Scientist: The target is the uncharacterized Mycolicibacterium smegmatis protein MSMEG_5790/MSMEI_5637: MPAGVDLEKETVITGRVVDGSGQAVGGAFVRLLDGSDEFTAEVVASATGDFRFFAAPGTWTVRALSSAGNGNVTVAPTGAGIHEVDVKVA

The starting antibody Fv is: VH: EVQLVQSGAEVKKPGSSVKVSCKASGGIFSQFIISWVRQAPGQGLEWMGVIIPRIRTTDYAQKFQGRVTITADESTSTAYMELSSLRSEDTAVYYCARYPLLASENSEPYWGQGTLVTVSS VL: NFMLTQPHSVSESPGKTVTISCTRSSGTINRLLLQWYQQRPGSAPTTVIYRGSNRPSGVPDRFSGSIDSSSNSASLTISGLKTEDEADYYCQSQSGKDYGLVFGGGTKLTVL

Backbone model:
Amino acid sequence: MPAGVDLEKETVITGRVVDGSGQAVGGAFVRLLDGSDEFTAEVVASATGDFRFFAAPGTWTVRALSSAGNGNVTVAPTGAGIHEVDVKVA
Amino acid sequence: EVQLVQSGAEVKKPGSSVKVSCKASGGIFSQFIISWVRQAPGQGLEWMGVIIPRIRTTDYAQKFQGRVTITADESTSTAYMELSSLRSEDTAVYYCARYPLLASENSEPYWGQGTLVTVSS
Amino acid sequence: NFMLTQPHSVSESPGKTVTISCTRSSGTINRLLLQWYQQRPGSAPTTVIYRGSNRPSGVPDRFSGSIDSSSNSASLTISGLKTEDEADYYCQSQSGKDYGLVFGGGTKLTVL
């Protein structure tokens, strides 16, 4: 978590990209899609599969593309704080 | 600068297959998205399918599902598009186009020069 | 799925300014996923605008792109028109969910 993140005000969606065996998948391309499946942001997951987005409360889809396959997950933060969700790729 | 060089024009009979190559240079091939697009005479651009070589993922337009196969060889930085069961309406110029993998990337799409495929008896 | 609608043709005199529209039928137009291509007869398309408003190296600065969120549309503007600008112009986008391309129908620009 970078310095200056105010968890009383910021909504953070974070997690790891994992394969079917639960192993972390590094370097995945991760997109954040809004409730209409429209592009909002993208990042490259870390070597340990970690990703993070700052987003308003609401319904989001996190979509990962990787050498181990692709996958997505829906997450719906209701307020500020850290909202953890893993994305399973296959 | 990225360059895409495609194989030469082909004349094919109905019912046969064609395989068009697209060799990329001037970039890191594993960071390319390669789309195939065709253009019939006097018509607009029609998306056929895509390959993301780094993750070996393909996706095809519904119209071509079952007739098109897109592959890539990372060791030669070459993508291939094979269209089977050719008909006269498949006569078109076939293009490959390179897109960056991340939409936020400051890089423009690049197009190959096109490959004319003529399907006639 | 969505469609991108362009005027079939536009014309204008050398030295003047033309704007070509590209309207997305459903969903929200996204600048980062929006390109403009120029295609001269017998030639492959070439990129004149990417990511909604960025100009590739070598494209004259009289080419510009913009997004109008209220009309869910993109525009390609060519100022100081030259006869060499006579070509077909295509907008292209994709949904944020996949990598399938959606092309507009194309606009034939006639100069004079």

Where do they meet?

Colleague: On target strands bearing Phe29, Arg31, Glu42, Val44 and Leu65, and loops bearing Glu38, Phe39 and Ser66. HC and LC mark the antibody's heavy and light chains, each numbered sequentially. Every structure and effect here comes from computing and comparing interfaces, not from measurement.

Scientist: HC Leu102 touches target Phe29, Glu42 and Val44; LC Tyr99 touches target Arg31 and Leu65. Do HC Leu102 to Tyr and LC Tyr99 to Val help or harm?

Colleague: They harm predicted binding. No reliable pose emerges, and neither replacement can be singled out.

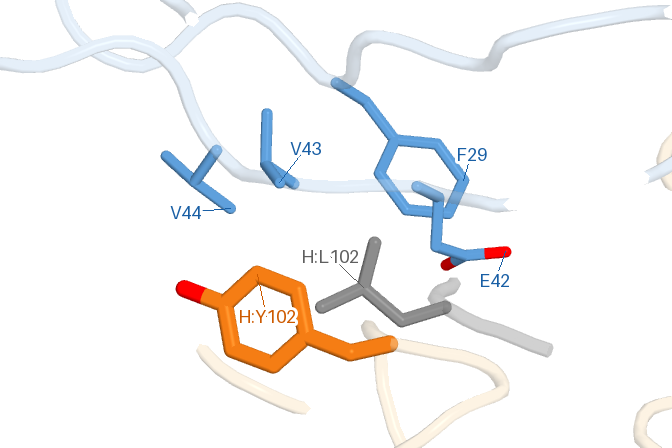
HC Leu102 to Tyr, old side chain gray and new orange, with target Phe29, Glu42, Val43 and Val44 blue. Here and below, any dashes link polar atoms that lie close in one sampled model; a bond that most other predictions lack is treated as absent in the text.

Scientist: Is a variant with only HC Leu102 to Arg, at that same patch, stronger?

Colleague: No, it's predicted weaker, so the start remains the working design. The pose is uncertain, but a long, charged side chain may fit that partly hydrophobic patch poorly.

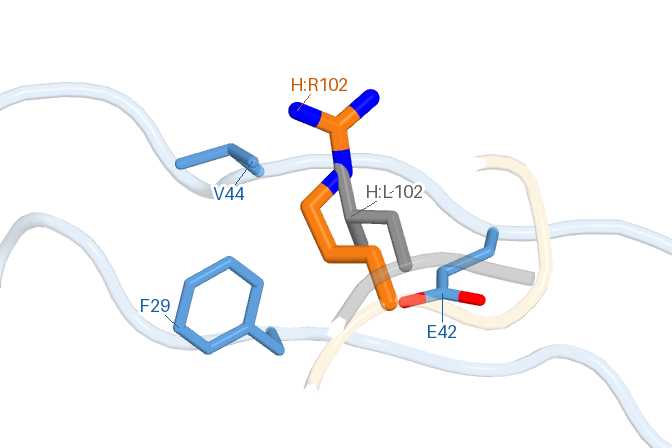
HC Leu102 to Arg, with target Phe29, Glu42 and Val44.

Scientist: Evaluate HC Leu101 to Pro with HC Ala103 to Ser. The leucine touches target Phe29; the alanine touches target Phe39, and its backbone hydrogen-bonds to Glu42.

Colleague: Predicted affinity increases, and both are kept. Proline contacts target Phe29 and Val44, while serine meets Val43 and pairs backbones with Glu42. Proline may stiffen the loop against the strand, though either replacement could be responsible.

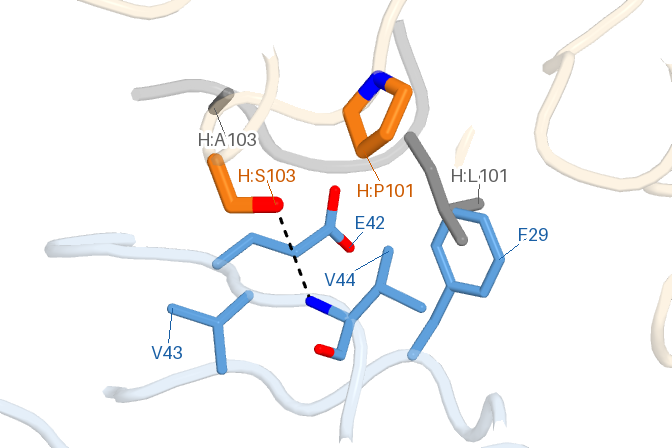
HC Leu101 to Pro and Ala103 to Ser, old binder overlaid on the new pose, with target Phe29 and Glu42 through Val44.

Scientist: HC Ile55 touches target Phe29, Leu65 and Ser66; LC Tyr99 now contacts target Arg31 and Glu42. What's the effect of HC Ile55 to Val with LC Tyr99 to His?

Colleague: Negative, as modelled. Histidine hydrogen-bonds to both of tyrosine's partners, but the shorter valine loses target Phe29, which may be the cost.

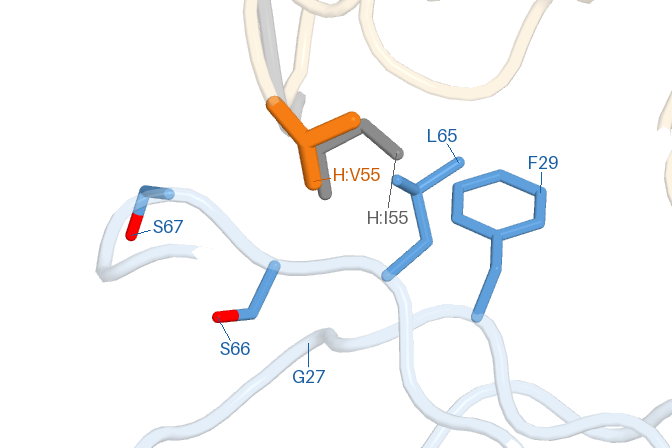
HC Ile55 to Val, with target Phe29, Leu65 and Ser66.

Scientist: Does HC Ile55 to Gln with LC Lys97 to Gln make a better or worse binder? The lysine touches target Asp37, and its backbone bonds to Arg63.

Colleague: A far worse one, by prediction, with no dependable pose. Putting a polar group on a hydrophobic patch and removing a charge beside aspartate could both hurt.

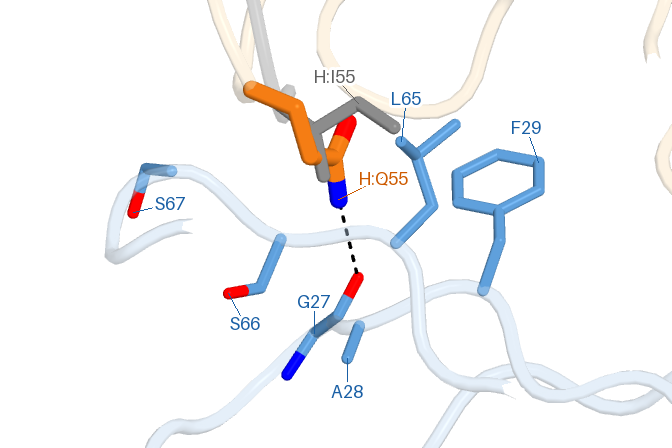
HC Ile55 to Gln, with target Phe29, Leu65 and Ser66.

Scientist: Tell me what HC Ile33 to Val, HC Pro101 to Lys and LC Asn30 to Leu do. Both HC residues touch target Phe29; the asparagine bonds to target Phe39's backbone.

Colleague: They sharply lower predicted affinity. The placement is unreliable, so the cause is unclear, though leucine cannot make a side-chain hydrogen bond.

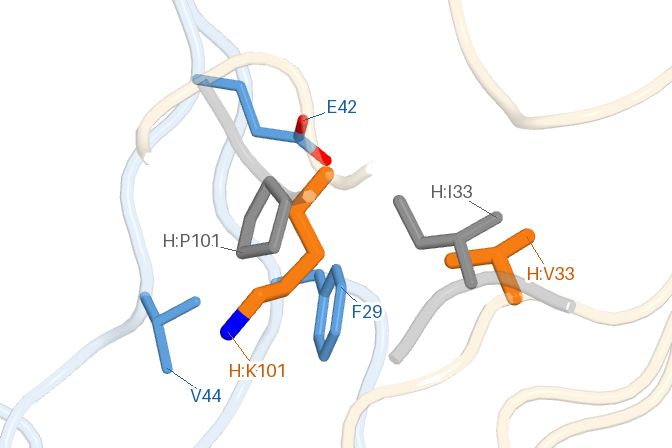
HC Pro101 to Lys and Ile33 to Val, with target Phe29, Glu42 and Val44.

Scientist: Do HC Ile52 to Leu, LC Leu32 to Asp and LC Gly96 to Ser help or harm? The originals contact target Phe29, Phe39 and Arg31, respectively.

Colleague: They help predicted binding and join the working design. Those contacts persist, and serine also nestles against target Glu38 and Phe39, hydrogen-bonding to the former and the latter's backbone. Its hydroxyl plausibly contributes, though it isn't tested alone.

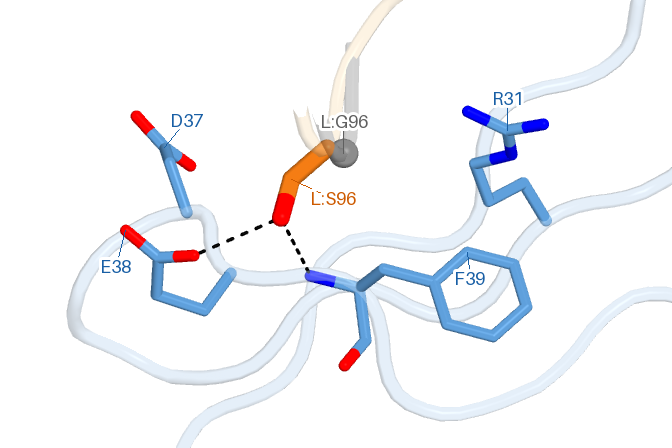
LC Gly96 to Ser, with target Arg31, Glu38 and Phe39.

Scientist: Is the variant with HC Pro109 to Met and LC Asp98 to Ser stronger? The proline has no stable contact; the aspartate's backbone bonds to target Arg31.

Colleague: No, it's expected to bind about as well, and isn't kept. Methionine stays unengaged, and serine preserves the bond, presumably because only backbone is needed.

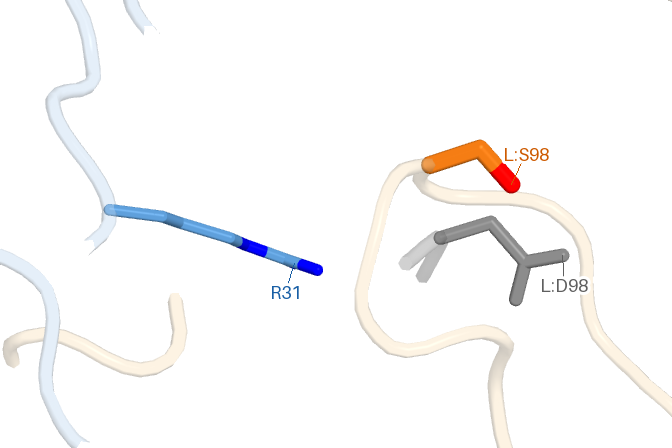
LC Asp98 to Ser, with target Arg31.

Scientist: Evaluate HC Ile33 to Phe, HC Pro101 to Thr and LC Ser96 to Gly. On the target, isoleucine touches Phe29, proline Val44, and serine Arg31, Glu38 and Phe39.

Colleague: Computed affinity decreases. Phenylalanine finds no lasting partner, threonine trades target Val44 for Phe29, and glycine retains only Arg31. Any of these losses could matter.

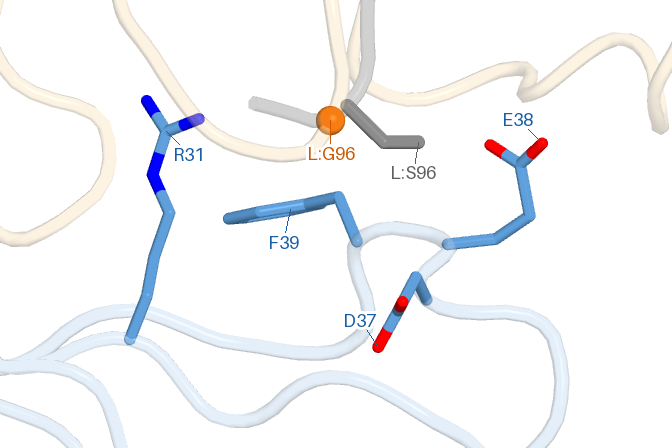
LC Ser96 to Gly, with target Arg31, Glu38 and Phe39.

Scientist: What's the effect of HC Arg56 to Asp, LC Thr28 to Ser and LC Gly100 to Ala? Only the threonine reaches the target, grazing Glu38.

Colleague: Slightly positive in the prediction, so all carry forward. None holds the target directly, but LC Gln94 gains a hydrogen bond to target Arg31, suggesting an indirect effect.

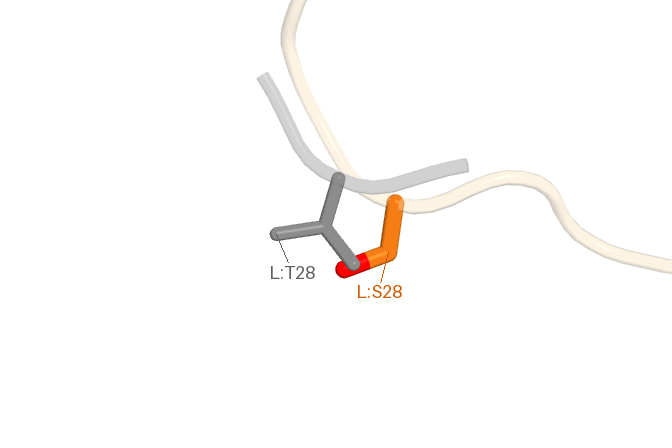
LC Thr28 to Ser, with no target residue nearby.

Scientist: Is the binder better or worse with LC Asn54 to Glu and LC Asp98 to Ser? The asparagine lacks steady contacts; the aspartate has its backbone bond to target Arg31.

Colleague: Slightly better, as modelled, and both stay. Their own contacts are unchanged and don't explain it. Elsewhere, LC Arg24 gains a salt bridge to target Glu38, and LC Asn30 settles against target Phe39.

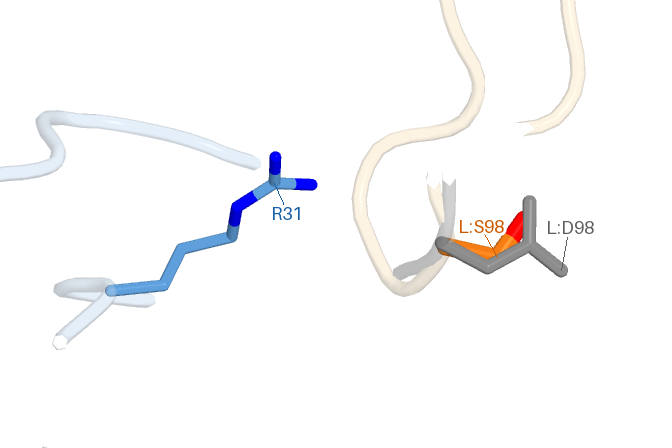
LC Asp98 to Ser, with target Arg31.

Scientist: Tell me what HC Pro101 to Leu, HC Ser103 to Ala and LC Ser96 to Gly do. On the target, the first touches Phe29 and Val44, the second Val43, the third Arg31, Glu38 and Phe39.

Colleague: They greatly lower predicted affinity. Leucine still packs and alanine pairs backbones with target Glu42, but glycine loses Glu38 and Phe39. Lost hydrogen bonds and looser loops may combine.

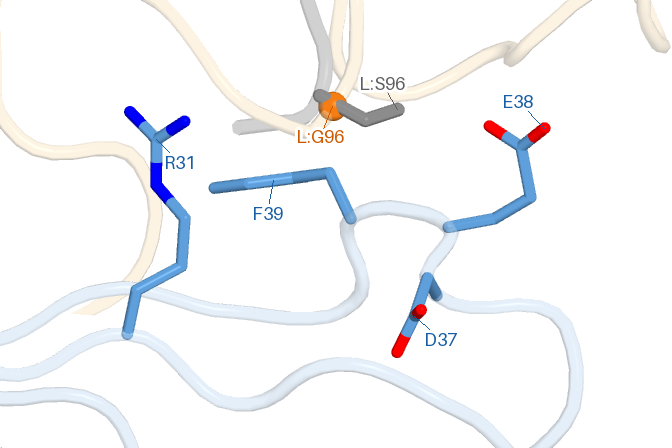
LC Ser96 to Gly, with target Arg31, Glu38 and Phe39.

Scientist: HC Thr57 has no consistent contact. Does HC Thr57 to Val help or harm?

Colleague: Neither, really, by prediction, so threonine stays. Valine only brushes target Leu65, probably too lightly to matter.

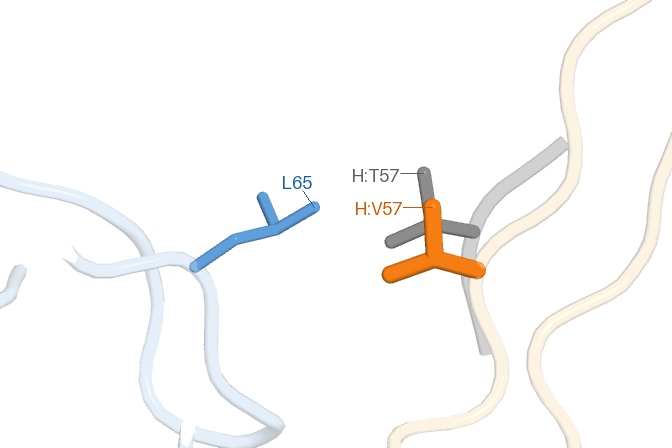
HC Thr57 to Val, with target Leu65.

Scientist: Is the variant with HC Arg54 to His, HC Ile55 to Thr and LC Gln94 to Tyr stronger? On the target, arginine touches Gly27 and Phe29, isoleucine spans Phe29 and Leu65 through Ser67, and glutamine bonds to Arg31.

Colleague: No, it's predicted far weaker. Histidine loses target Phe29, threonine loses Leu65 and Ser67, and tyrosine loses Arg31. Thinner hydrophobic packing is a plausible cause.

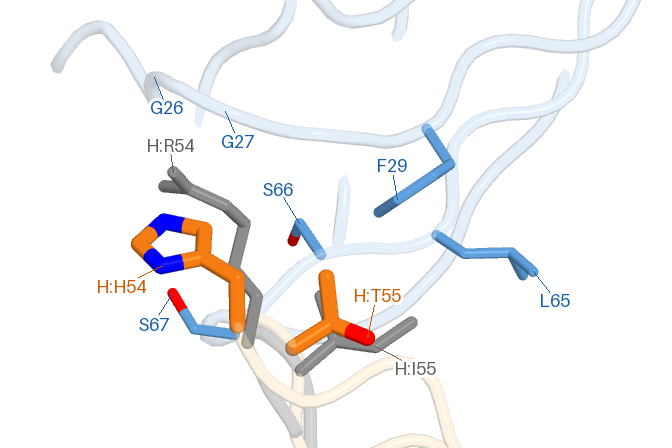
HC Arg54 to His and Ile55 to Thr, with target Gly27, Phe29 and Leu65.

Scientist: Evaluate HC Leu102 to His with LC Gln94 to Glu. The leucine now touches target Phe39 and Glu42; the glutamine bonds to Arg31.

Colleague: Modelled affinity decreases, although glutamate forms a salt bridge with target Arg31, and histidine keeps Phe39 and pairs backbones with Glu42. Burying polar groups may cost more than it returns, and LC Arg24 loses its salt bridge.

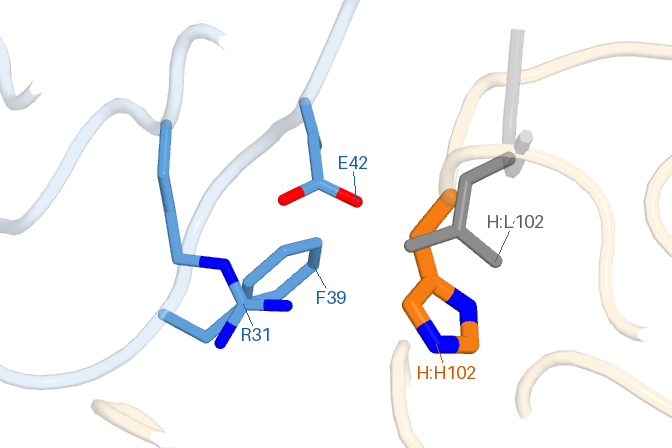
HC Leu102 to His, with target Arg31, Phe39 and Glu42.

Scientist: What's the effect of HC Leu102 to Asn, HC Ser103 to Thr and LC Gln94 to Tyr? The serine touches target Val43; the others start as before.

Colleague: Neutral, as computed, and none is kept. Asparagine retains target Phe39, threonine meets Ala41 and bonds to Glu42's backbone, and tyrosine loses Arg31. That last bond seems dispensable here, or its loss is offset.

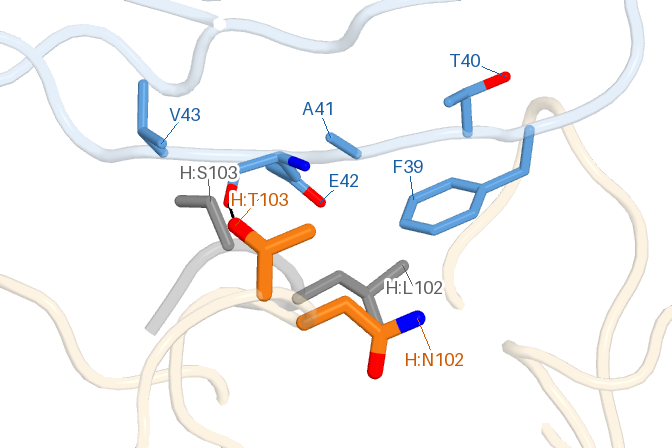
HC Leu102 to Asn and Ser103 to Thr, old binder overlaid on the new pose, with target Phe39 through Val43.

Scientist: HC Pro100 has no lasting target contact. Does HC Pro100 to Leu make a better or worse binder?

Colleague: Neither; predicted binding stays comparable, and proline remains. Leucine doesn't engage the target either, which may explain the tolerance.

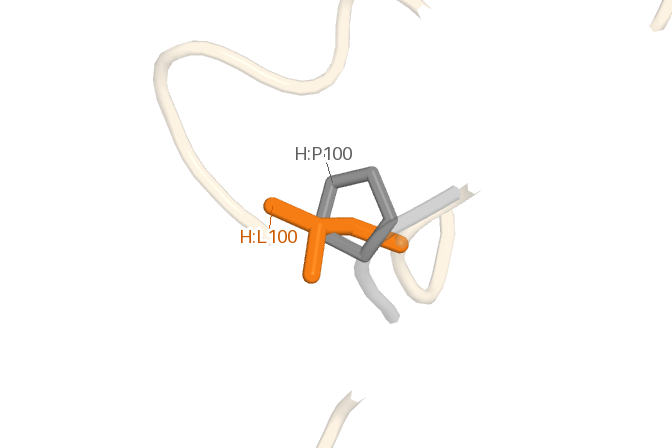
HC Pro100 to Leu, with no target residue nearby.

Scientist: HC Arg54 rests against target Gly27 and Phe29. Tell me what HC Arg54 to Gln does.

Colleague: It raises predicted affinity and is kept. Glutamine still touches target Phe29 and adds a hydrogen bond to Gly27's backbone. The shorter, neutral amide probably fits this spot better.

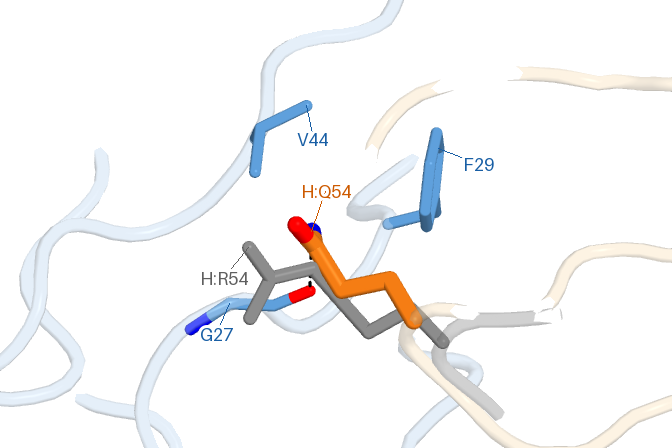
HC Arg54 to Gln, with target Gly27, Phe29 and Val44.

Scientist: Which design comes out best overall?

Colleague: This one, with a confidently modelled interface and far better predicted binding than the start: VH: EVQLVQSGAEVKKPGSSVKVSCKASGGIFSQFIISWVRQAPGQGLEWMGVILPQIDTTDYAQKFQGRVTITADESTSTAYMELSSLRSEDTAVYYCARYPPLSSENSEPYWGQGTLVTVSS VL: NFMLTQPHSVSESPGKTVTISCTRSSGSINRDLLQWYQQRPGSAPTTVIYRGSERPSGVPDRFSGSIDSSSNSASLTISGLKTEDEADYYCQSQSSKSYALVFGGGTKLTVL

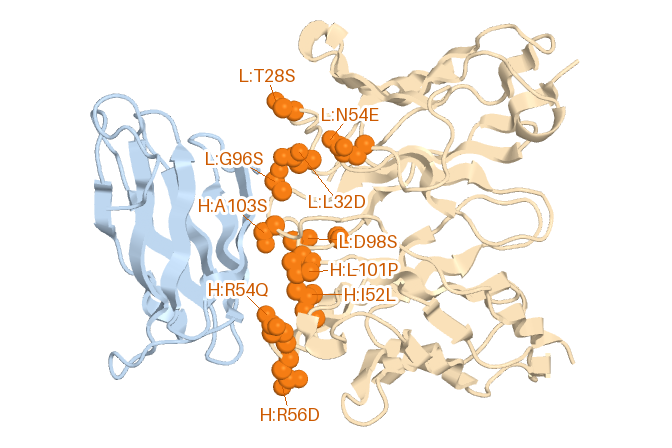
The final complex, target pale blue and binder pale orange, with side chains differing from the start as orange spheres.

Scientist: What does this target want from a binder?

Colleague: The predictions favor hydrophobic packing around target Phe29 from HC Ile33, Leu52, Ile55 and Pro101, with an amide at HC Gln54 reaching target Gly27's backbone. HC Leu102 covers target Phe39, and small HC Ser103 lies against target Val43.

The light chain supplies the polar contacts. LC Ser96 bonds to target Glu38 and Phe39, while its loop's backbone holds target Arg31. LC Tyr99 bonds to target Glu42, and positive LC Arg24 and Lys97 pair with target Glu38 and Asp37.

The predictions argue against arginine or aromatic rings in place of HC Leu102, smaller or polar replacements for HC Ile55, and giving up HC Pro101 or LC Ser96. Of those warnings, only the arginine rests on a lone replacement; the others are inferred from combinations.